# Designing a minibinder against peptide deformylase

Our target is peptide deformylase from Vogesella: MPVRPIVSLADPCLRQPARPVGDIAAVLPLLADLADTLYASRNAVGLSAPQLGISLAVTVLDVSDNRDAPLVLINPQLLDSSGYDVNTEGCLSLPGVRGKVGRANRITLRAQGADGSWQQIKAADFLAVAIQHELDHLAGRVFIDHLPRWRQRWLYWRHPQWLRPR

Our starting minibinder is: DDEEDYYGMKKADFIRYGEDRERFFKENGLEDKKDKVYDALDNEDDDEVEKRFRKLGMTKDQVKEFMSILN

A model of the two together, with the target as the first chain:
């Protein structure tokens, strides 16, 4: 399957809520594209459809050491969160940018898998952090939204091309 | 054109953001440090950047003023 281009913050898909998926079978090619694109990256642990310019509530993650245990989340909904950890985050849509982000370190969510069935998922630690990062993408948020105001202003000034998405 | 494309700033305010920094460096005699200050803004952790500015030769008052300009 071909690797898809990853959009930057210039793409409006990254700043709008993703649409829910109604027809699961129709997004199976998108899941394959997300997985191919994710695994073509050296360091990424998750990728959401808006990062491919597609405004659908679909994300694929893999936090396993061998990068061989994909987790598919379609129409995910956060049900509960607790705890707190700070982690350095990065994003394929913001290349070269890193920042410390605080997030819950325990979450419960529900989501559909590739077969369309709903499952309740409990995640902890790095997986919980990674899922929240992807849930942000599906809500039109990016990790730099969690950074100090001065850092955000500096990043937009350094990357004026990101200021076109509206 | 009063777009807020510049992260909630009007275009004119975005331009003044850069001009205020250039004025800061000129008025404080820190032009020779500007590239290293910008490198720190690009690369340092958010909670380490002020310490780096101090090591580059900014006084505490200059760091406070500069951080105010950034916000």
């Amino acid at each position: 399957m071909p690797v898809r281009p990853i959009v930057s913050l210039a793409d409006p898909c990254l700043r709008q809520p993703a649409r829910p998926v109604g027809d699961i079978a129709a997004v199976l090619p998108l899941l394959a594209d997300l997985a191919d694109t994710l695994y073509a990256s050296r360091n990424a642990v998750g990728l959401s459809a808006p990062q491919l310019g597609i405004s659908l509530a679909v994300t694929v993650l893999d936090v396993s050491d061998n990068r061989d245990a994909p987790l598919v989340l379609i129409n995910p909904q956060l049900l509960d969160s607790s705890g707190y950890d700070v982690n350095t985050e990065g994003c394929l849509s913001l290349p070269g940018v890193r920042g410390k982000v605080g997030r819950a370190n325990r979450i419960t969510l529900r989501a559909q898998g590739a077969d369309g069935s709903w499952q309740q998922i409990k995640a902890a630690d790095f997986l919980a952090v990674a899922i929240q990062h992807e849930l942000d993408h599906l809500a039109g948020r990016v990790f730099i939204d969690h950074l100090p105001r001065w850092r955000q202003r500096w990043l937009y000034w350094r990357h004026p091309q990101w200021l076109r998405p509206r | 054109d009063d777009e807020e494309d510049y992260y909630g700033m009007k275009k004119a305010d975005f331009i003044r953001y850069g001009e205020d920094r250039e004025r800061f460096f000129k008025e404080n005699g820190l032009e020779d440090k500007k590239d290293k200050v910008y490198d720190a803004l690009d690369n340092e952790d958010d909670d380490e950047v002020e310490k780096r500015f101090r090591k580059l030769g900014m006084t505490k008052d200059q760091v406070k003023e500069f951080m105010s300009i950034l916000n």

Every structure and outcome here is computed, so all talk of binding is prediction without experimental support.

## Around the target's Arg151 and Trp154

If the binder takes on Asp46Lys, its engagement with the target will likely be severely impaired. Asp46 sits in a binder loop, against the target's Pro148, Trp150 and Arg151, and forms a salt bridge with that arginine. Lysine keeps only Trp150, and probably suffers for bringing positive charge near Arg151. The starting design remains the incumbent, our best so far.

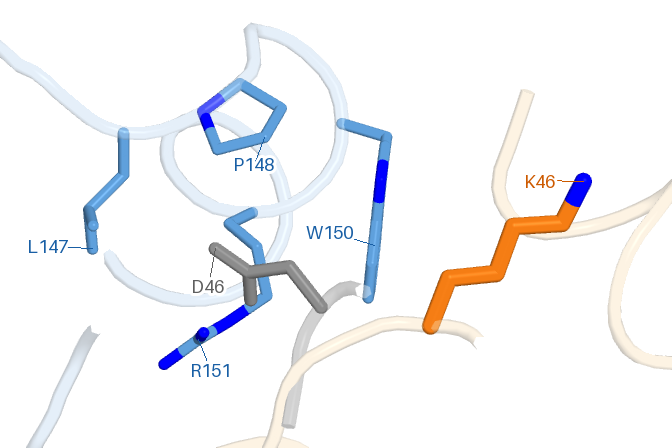
Asp46Lys, with the old side chain in gray, the new in orange, and the target's Pro148, Trp150 and Arg151 in blue. The close-ups each come from a single predicted structure, whose polar contacts are dashed; the text counts only contacts that most of the models share.

Let's talk about Tyr17Lys. It is predicted to hurt binding. From the binder's first helix, tyrosine lies against the target's Arg153, Trp154 and Trp157 and hydrogen-bonds to the Trp154 backbone. Lysine makes no lasting contact, which suggests that a charge is poorly suited here.

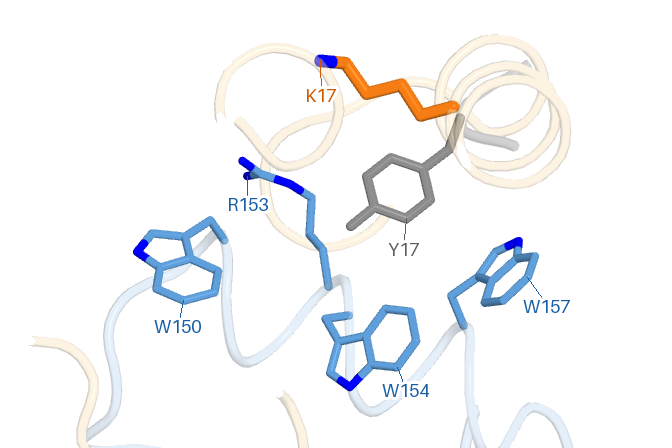
Tyr17Lys beside the target's Arg153, Trp154 and Trp157.

Next to the incumbent, the Asp42Glu mutant is expected to bind worse. Both acids, on the binder's second helix, hydrogen-bond to the target's Trp154 and form a salt bridge with its Arg158. The contacts leave the loss unexplained, though the extra length may fit awkwardly.

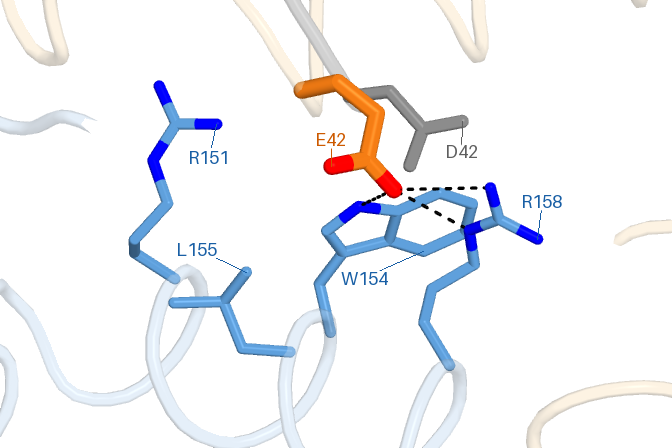
Asp42Glu with the target's Trp154 and Arg158.

From what the model says, Gly18Met + Leu70Phe likely diminishes binding sharply. Binder position 18 only grazes the target's Trp157, before and after. In the fourth helix, Phe70 keeps leucine's contacts with the target's Trp150 and Arg153 and adds Trp154, but the binder's Tyr17 loses Arg153 and its hydrogen bond. Added bulk may disturb the fit, though we can't say which change is responsible.

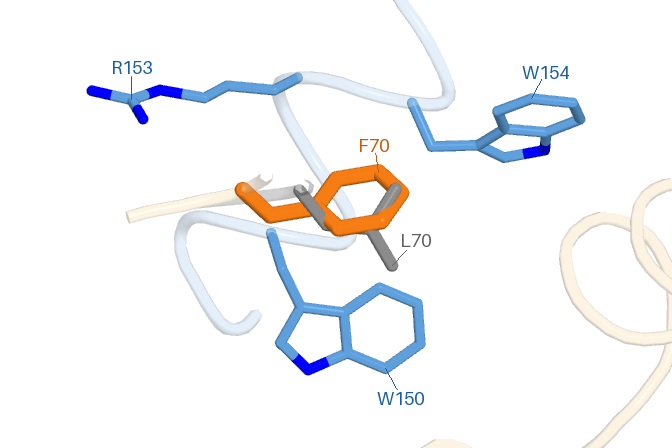
Leu70Phe with the target's Trp150, Arg153 and Trp154.

Give the binder Asp42Tyr, and its engagement will likely be impaired. Tyrosine rests against the target's Leu155 and Arg158 and hydrogen-bonds to His159, but gives up the salt bridge and the bond to Trp154. With glutamate also faring worse, this position seems to want both aspartate's charge and its short reach.

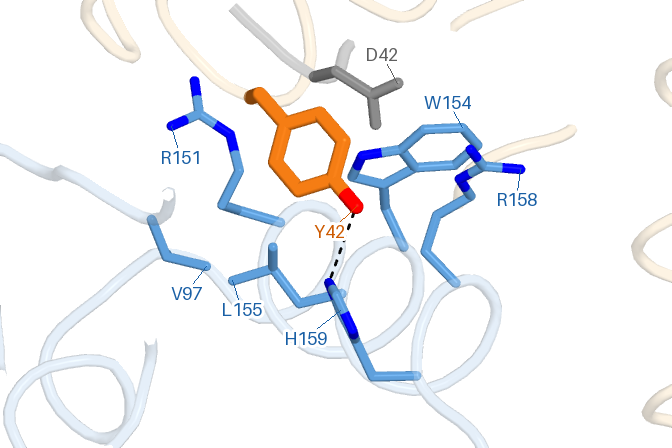
Asp42Tyr among the target's Trp154, Leu155, Arg158 and His159.

Now consider Leu41Arg. It is predicted to hurt binding badly. Leucine, on the second helix, nestles against the target's Trp150 and Trp154, while its backbone hydrogen-bonds to Arg151. The mutant can't be placed reliably on the target, plausibly because a long, charged side chain now occupies a snug hydrophobic spot.

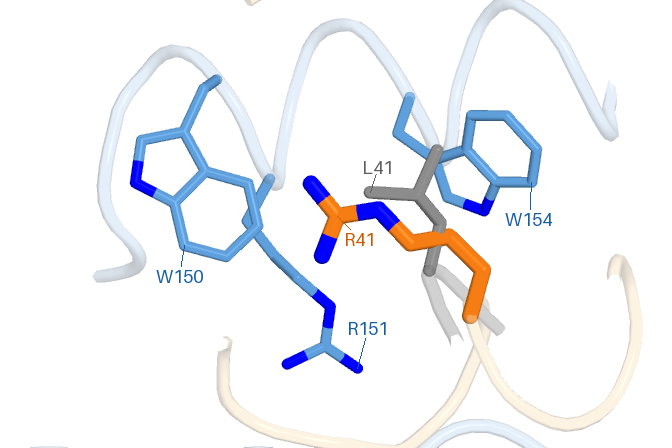
Leu41Arg with the target's Trp150, Arg151 and Trp154.

Compared with the incumbent, Val49Leu + Leu70Tyr is expected to bind far worse. The binder's Val49, in the third helix, and Leu70 both touch the target's Trp150. With both enlarged, no dependable arrangement of the complex emerges. Crowding is a reasonable guess, but neither change is tested alone.

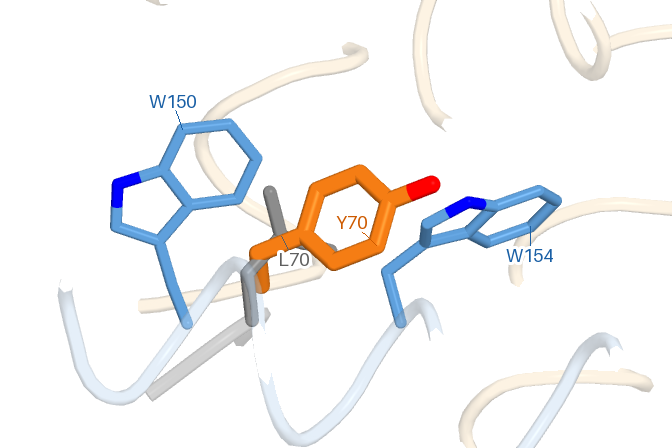
Leu70Tyr beside the target's Trp150 and Trp154.

## The binder's opening loop and the acidic loop

According to the model, Tyr6Trp + Tyr17Asp likely weakens binding greatly. Tyr6, in the binder's opening loop, touches the target's Leu163, while Tyr17 covers Arg153 and two tryptophans. The mutant's position is too uncertain to read contacts from. Charge at 17 is again a suspect, though the larger ring at 6 could contribute.

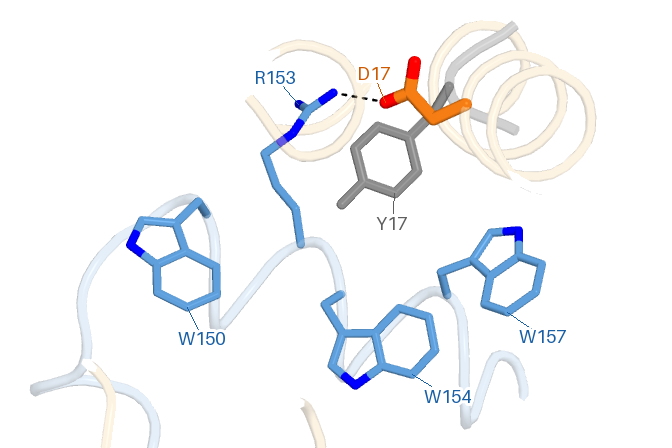
Tyr17Asp near the target's Arg153, Trp154 and Trp157.

If the binder takes on Tyr7Met + Arg21Lys, its engagement will likely be preserved. In the opening loop, Met7 loses tyrosine's hydrogen bond to the target's Gln152, but still touches Gln152 and Tyr156 and adds Arg153. On the first helix, Lys21 lies along the target's Trp154 and Trp157, as arginine does. Nonpolar contact may be what counts at both positions. A tie leaves the incumbent in place.

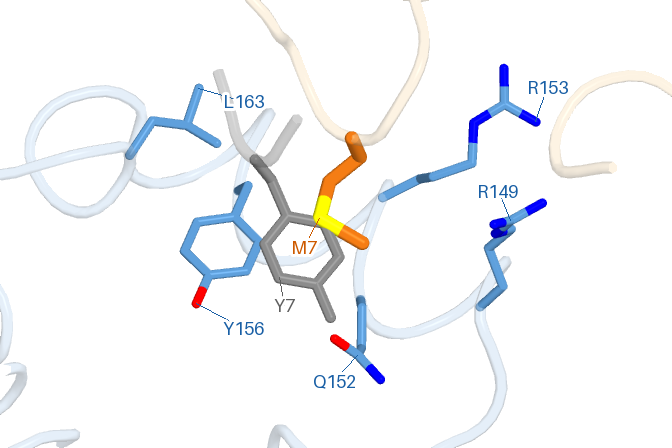
Tyr7Met with the target's Gln152, Arg153 and Tyr156.

Let's turn to Met9Leu. It makes no appreciable difference to predicted binding. Either side chain reaches from the opening loop to the target's Arg153, so one medium-sized hydrophobic residue apparently stands in for another. We keep methionine.

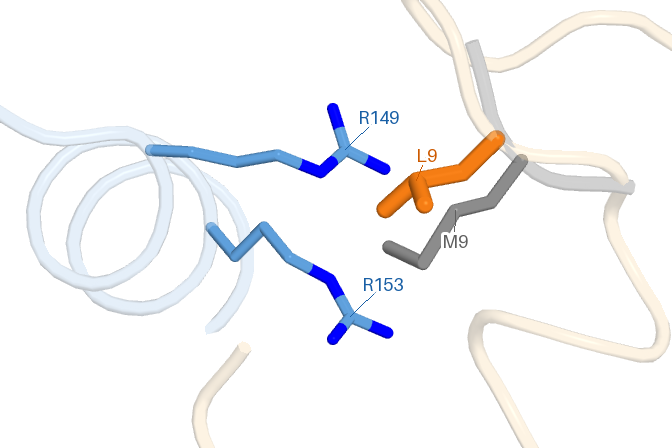
Met9Leu near the target's Arg149 and Arg153.

Next to the incumbent, Asp45Gly + Asp46His is expected to bind much worse. These binder aspartates form salt bridges with the target's Lys100 and Arg151, respectively. Without them, the model finds no convincing placement. Lost charge pairing is the likely cause, though we can't divide the cost between them.

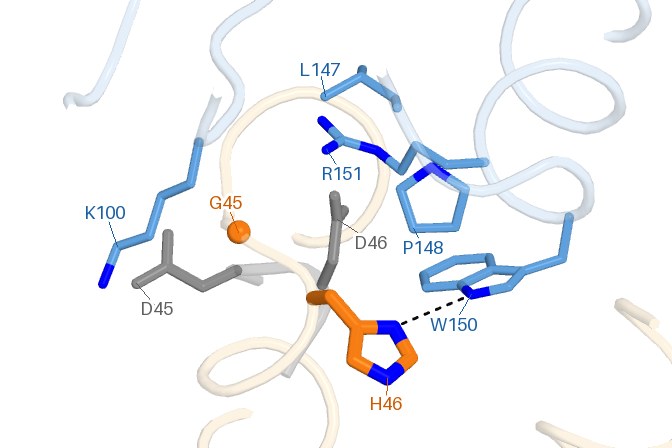
Asp45Gly + Asp46His with the target's Lys100, Trp150 and Arg151.

## Around the target's Trp157

From what the model says, Phe14Arg likely enhances binding. Phenylalanine, on the binder's first helix, touches the target's Trp157 and Leu163. Arginine keeps both, adds Pro160, and hydrogen-bonds to the backbone of Tyr156 and Trp157. Its stem seems to replace the ring while its tip satisfies carbonyls near the end of a target helix. This mutant becomes the incumbent, and we build on it.

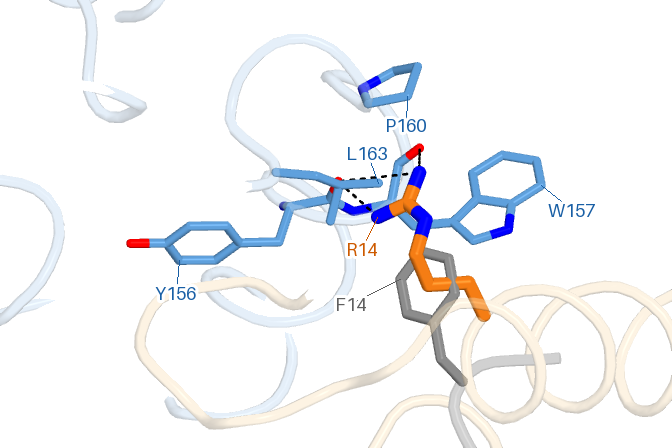
Phe14Arg with the target's Tyr156, Trp157, Pro160 and Leu163.

With Tyr17Leu, the binder's engagement will likely be preserved. Of tyrosine's contacts, leucine keeps only the target's Trp157, which the binder's Met9 now reaches too. So the ring and its hydrogen bond appear dispensable when the replacement is hydrophobic. The incumbent keeps tyrosine for now.

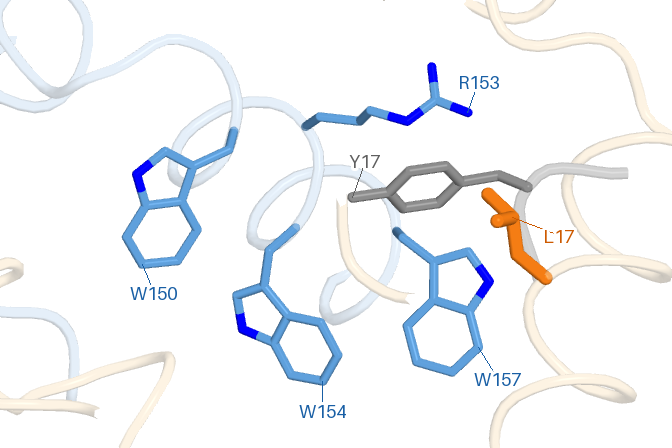
Tyr17Leu beside the target's Arg153, Trp154 and Trp157.

Let's talk about Arg21Met. It leaves predicted binding about the same. Methionine lies against the target's Trp154 and Trp157, just as arginine and lysine do, suggesting that a long stem matters more here than charge. Arginine stays.

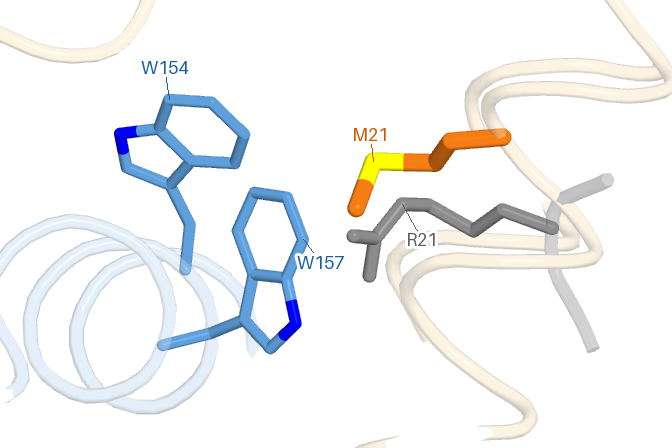
Arg21Met against the target's Trp154 and Trp157.

Set against the incumbent, Tyr6Phe + Met9Phe is expected to bind worse. Binder position 6, now beside the target's Arg15, keeps that contact, and Phe9 adds Tyr156 and Trp157 to Arg153. Elsewhere, the binder's Asp5 loses the target's Tyr156, and Asp46 stops nestling against Arg151. The gains may come at a cost to the overall fit.

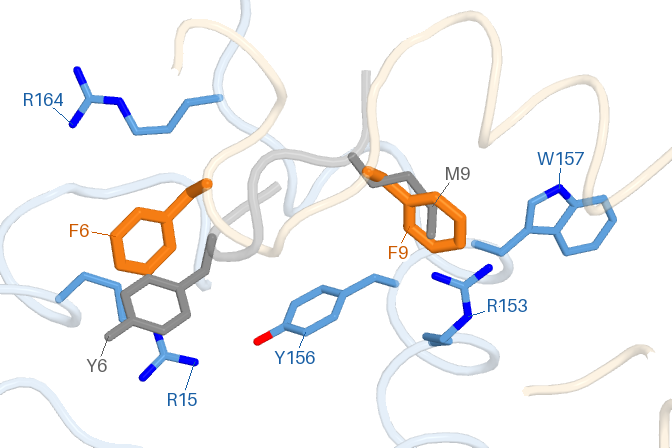
Tyr6Phe + Met9Phe with the target's Arg15, Arg153, Tyr156 and Trp157.

The model says Tyr38Phe likely diminishes binding. Both rings, on the second helix, touch the target's Trp154, although the binder's Tyr17 loses its packing against that tryptophan. The hydroxyl has no evident hydrogen-bond partner on the target, so the contacts don't clearly explain its value.

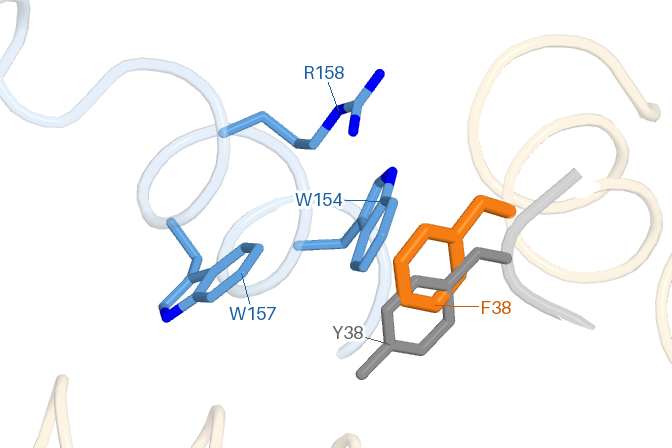
Tyr38Phe with the target's Trp154, Trp157 and Arg158.

## The acidic loop and its partners across the interface

If the binder takes on Glu4Val + Glu44Met, its engagement will likely be greatly impaired. Glu4 only brushes the target's Leu163 and Arg164, and valine makes no stable contact. Met44 keeps the loop's backbone hydrogen bond to the target's Arg151. These small differences hardly explain the drop, but removing two acids may weaken attraction to an arginine-rich surface.

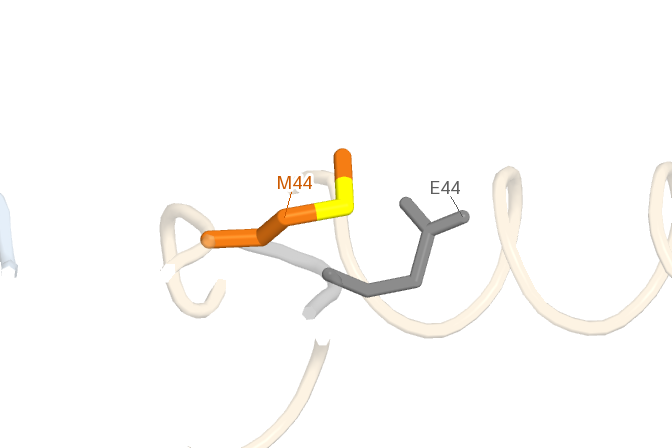
Glu44Met, with no target residue close enough to be drawn.

Now take Tyr17Leu + Asp45Glu. It is predicted to help binding. Leu17 only skims the target's Arg153 and Trp157, while the binder's Met9 gains Tyr156 and Trp157. Glu45 keeps aspartate's contact and salt bridge with the target's Lys100. Since Tyr17Leu alone is neutral, the longer acid probably tips the balance, perhaps by reaching Lys100 more comfortably, though it may need Leu17 to do so. Both changes enter the incumbent.

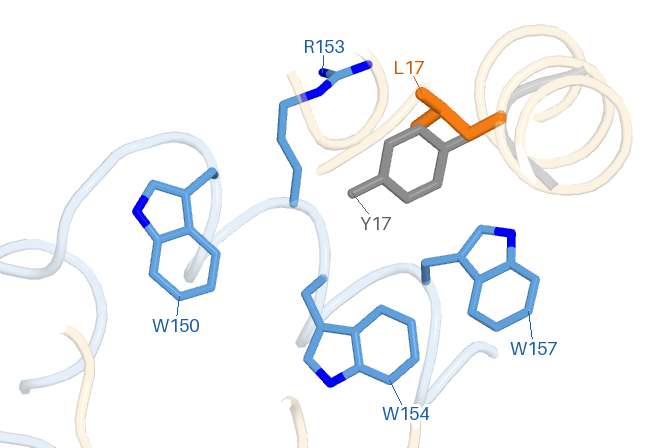
Tyr17Leu with the target's Arg153, Trp154 and Trp157.

Next to this incumbent, Arg21Val + Asp46Trp is expected to bind far worse. Short Val21 loses the target's Trp154 and scarcely reaches Trp157. Trp46 keeps only the target's Trp150, giving up Pro148 and the salt bridge to Arg151. Either loss could matter, and we carry neither change forward.

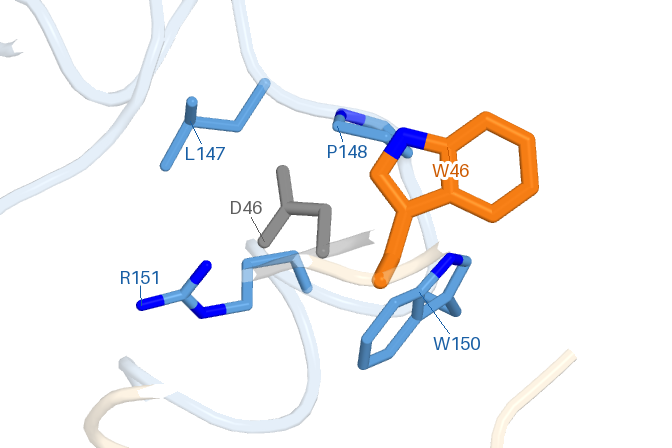
Asp46Trp with the target's Pro148, Trp150 and Arg151.

## The whole interface

The best design overall carries Phe14Arg + Tyr17Leu + Asp45Glu, and is predicted to bind better than the start, with a confidently modelled interface.

Its sequence is: DDEEDYYGMKKADRIRLGEDRERFFKENGLEDKKDKVYDALDNEEDDEVEKRFRKLGMTKDQVKEFMSILN

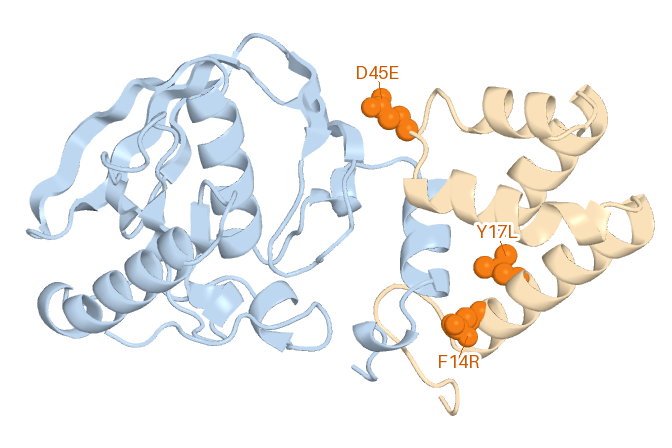
The final complex, with the target in pale blue, the binder in pale orange, and side chains that differ from the start as orange spheres.

So what does this target want? The predictions favor close-fitting cover for its Trp150, Trp154 and Trp157. The binder supplies Leu41, Val49, Met67 and Leu70 around Trp150, and Tyr38 and a long side chain at 21 across the other two. Position 9 accepts methionine or leucine, and 17 accepts tyrosine or leucine. At 14, arginine is favored, apparently because it combines packing with hydrogen bonding to the target's backbone.

They also favor acids facing the target's positive charges: the binder's Asp42 for Arg158, Glu45 for Lys100, and Asp46 for Arg151.

What they disfavor is charge at binder positions 17 or 41, a larger residue at 42, loss of the hydroxyl at 38, and removal of the acids at 44 to 46. Extra bulk at 70 also looks risky, although that evidence, like much of the evidence on those acids, comes from paired changes.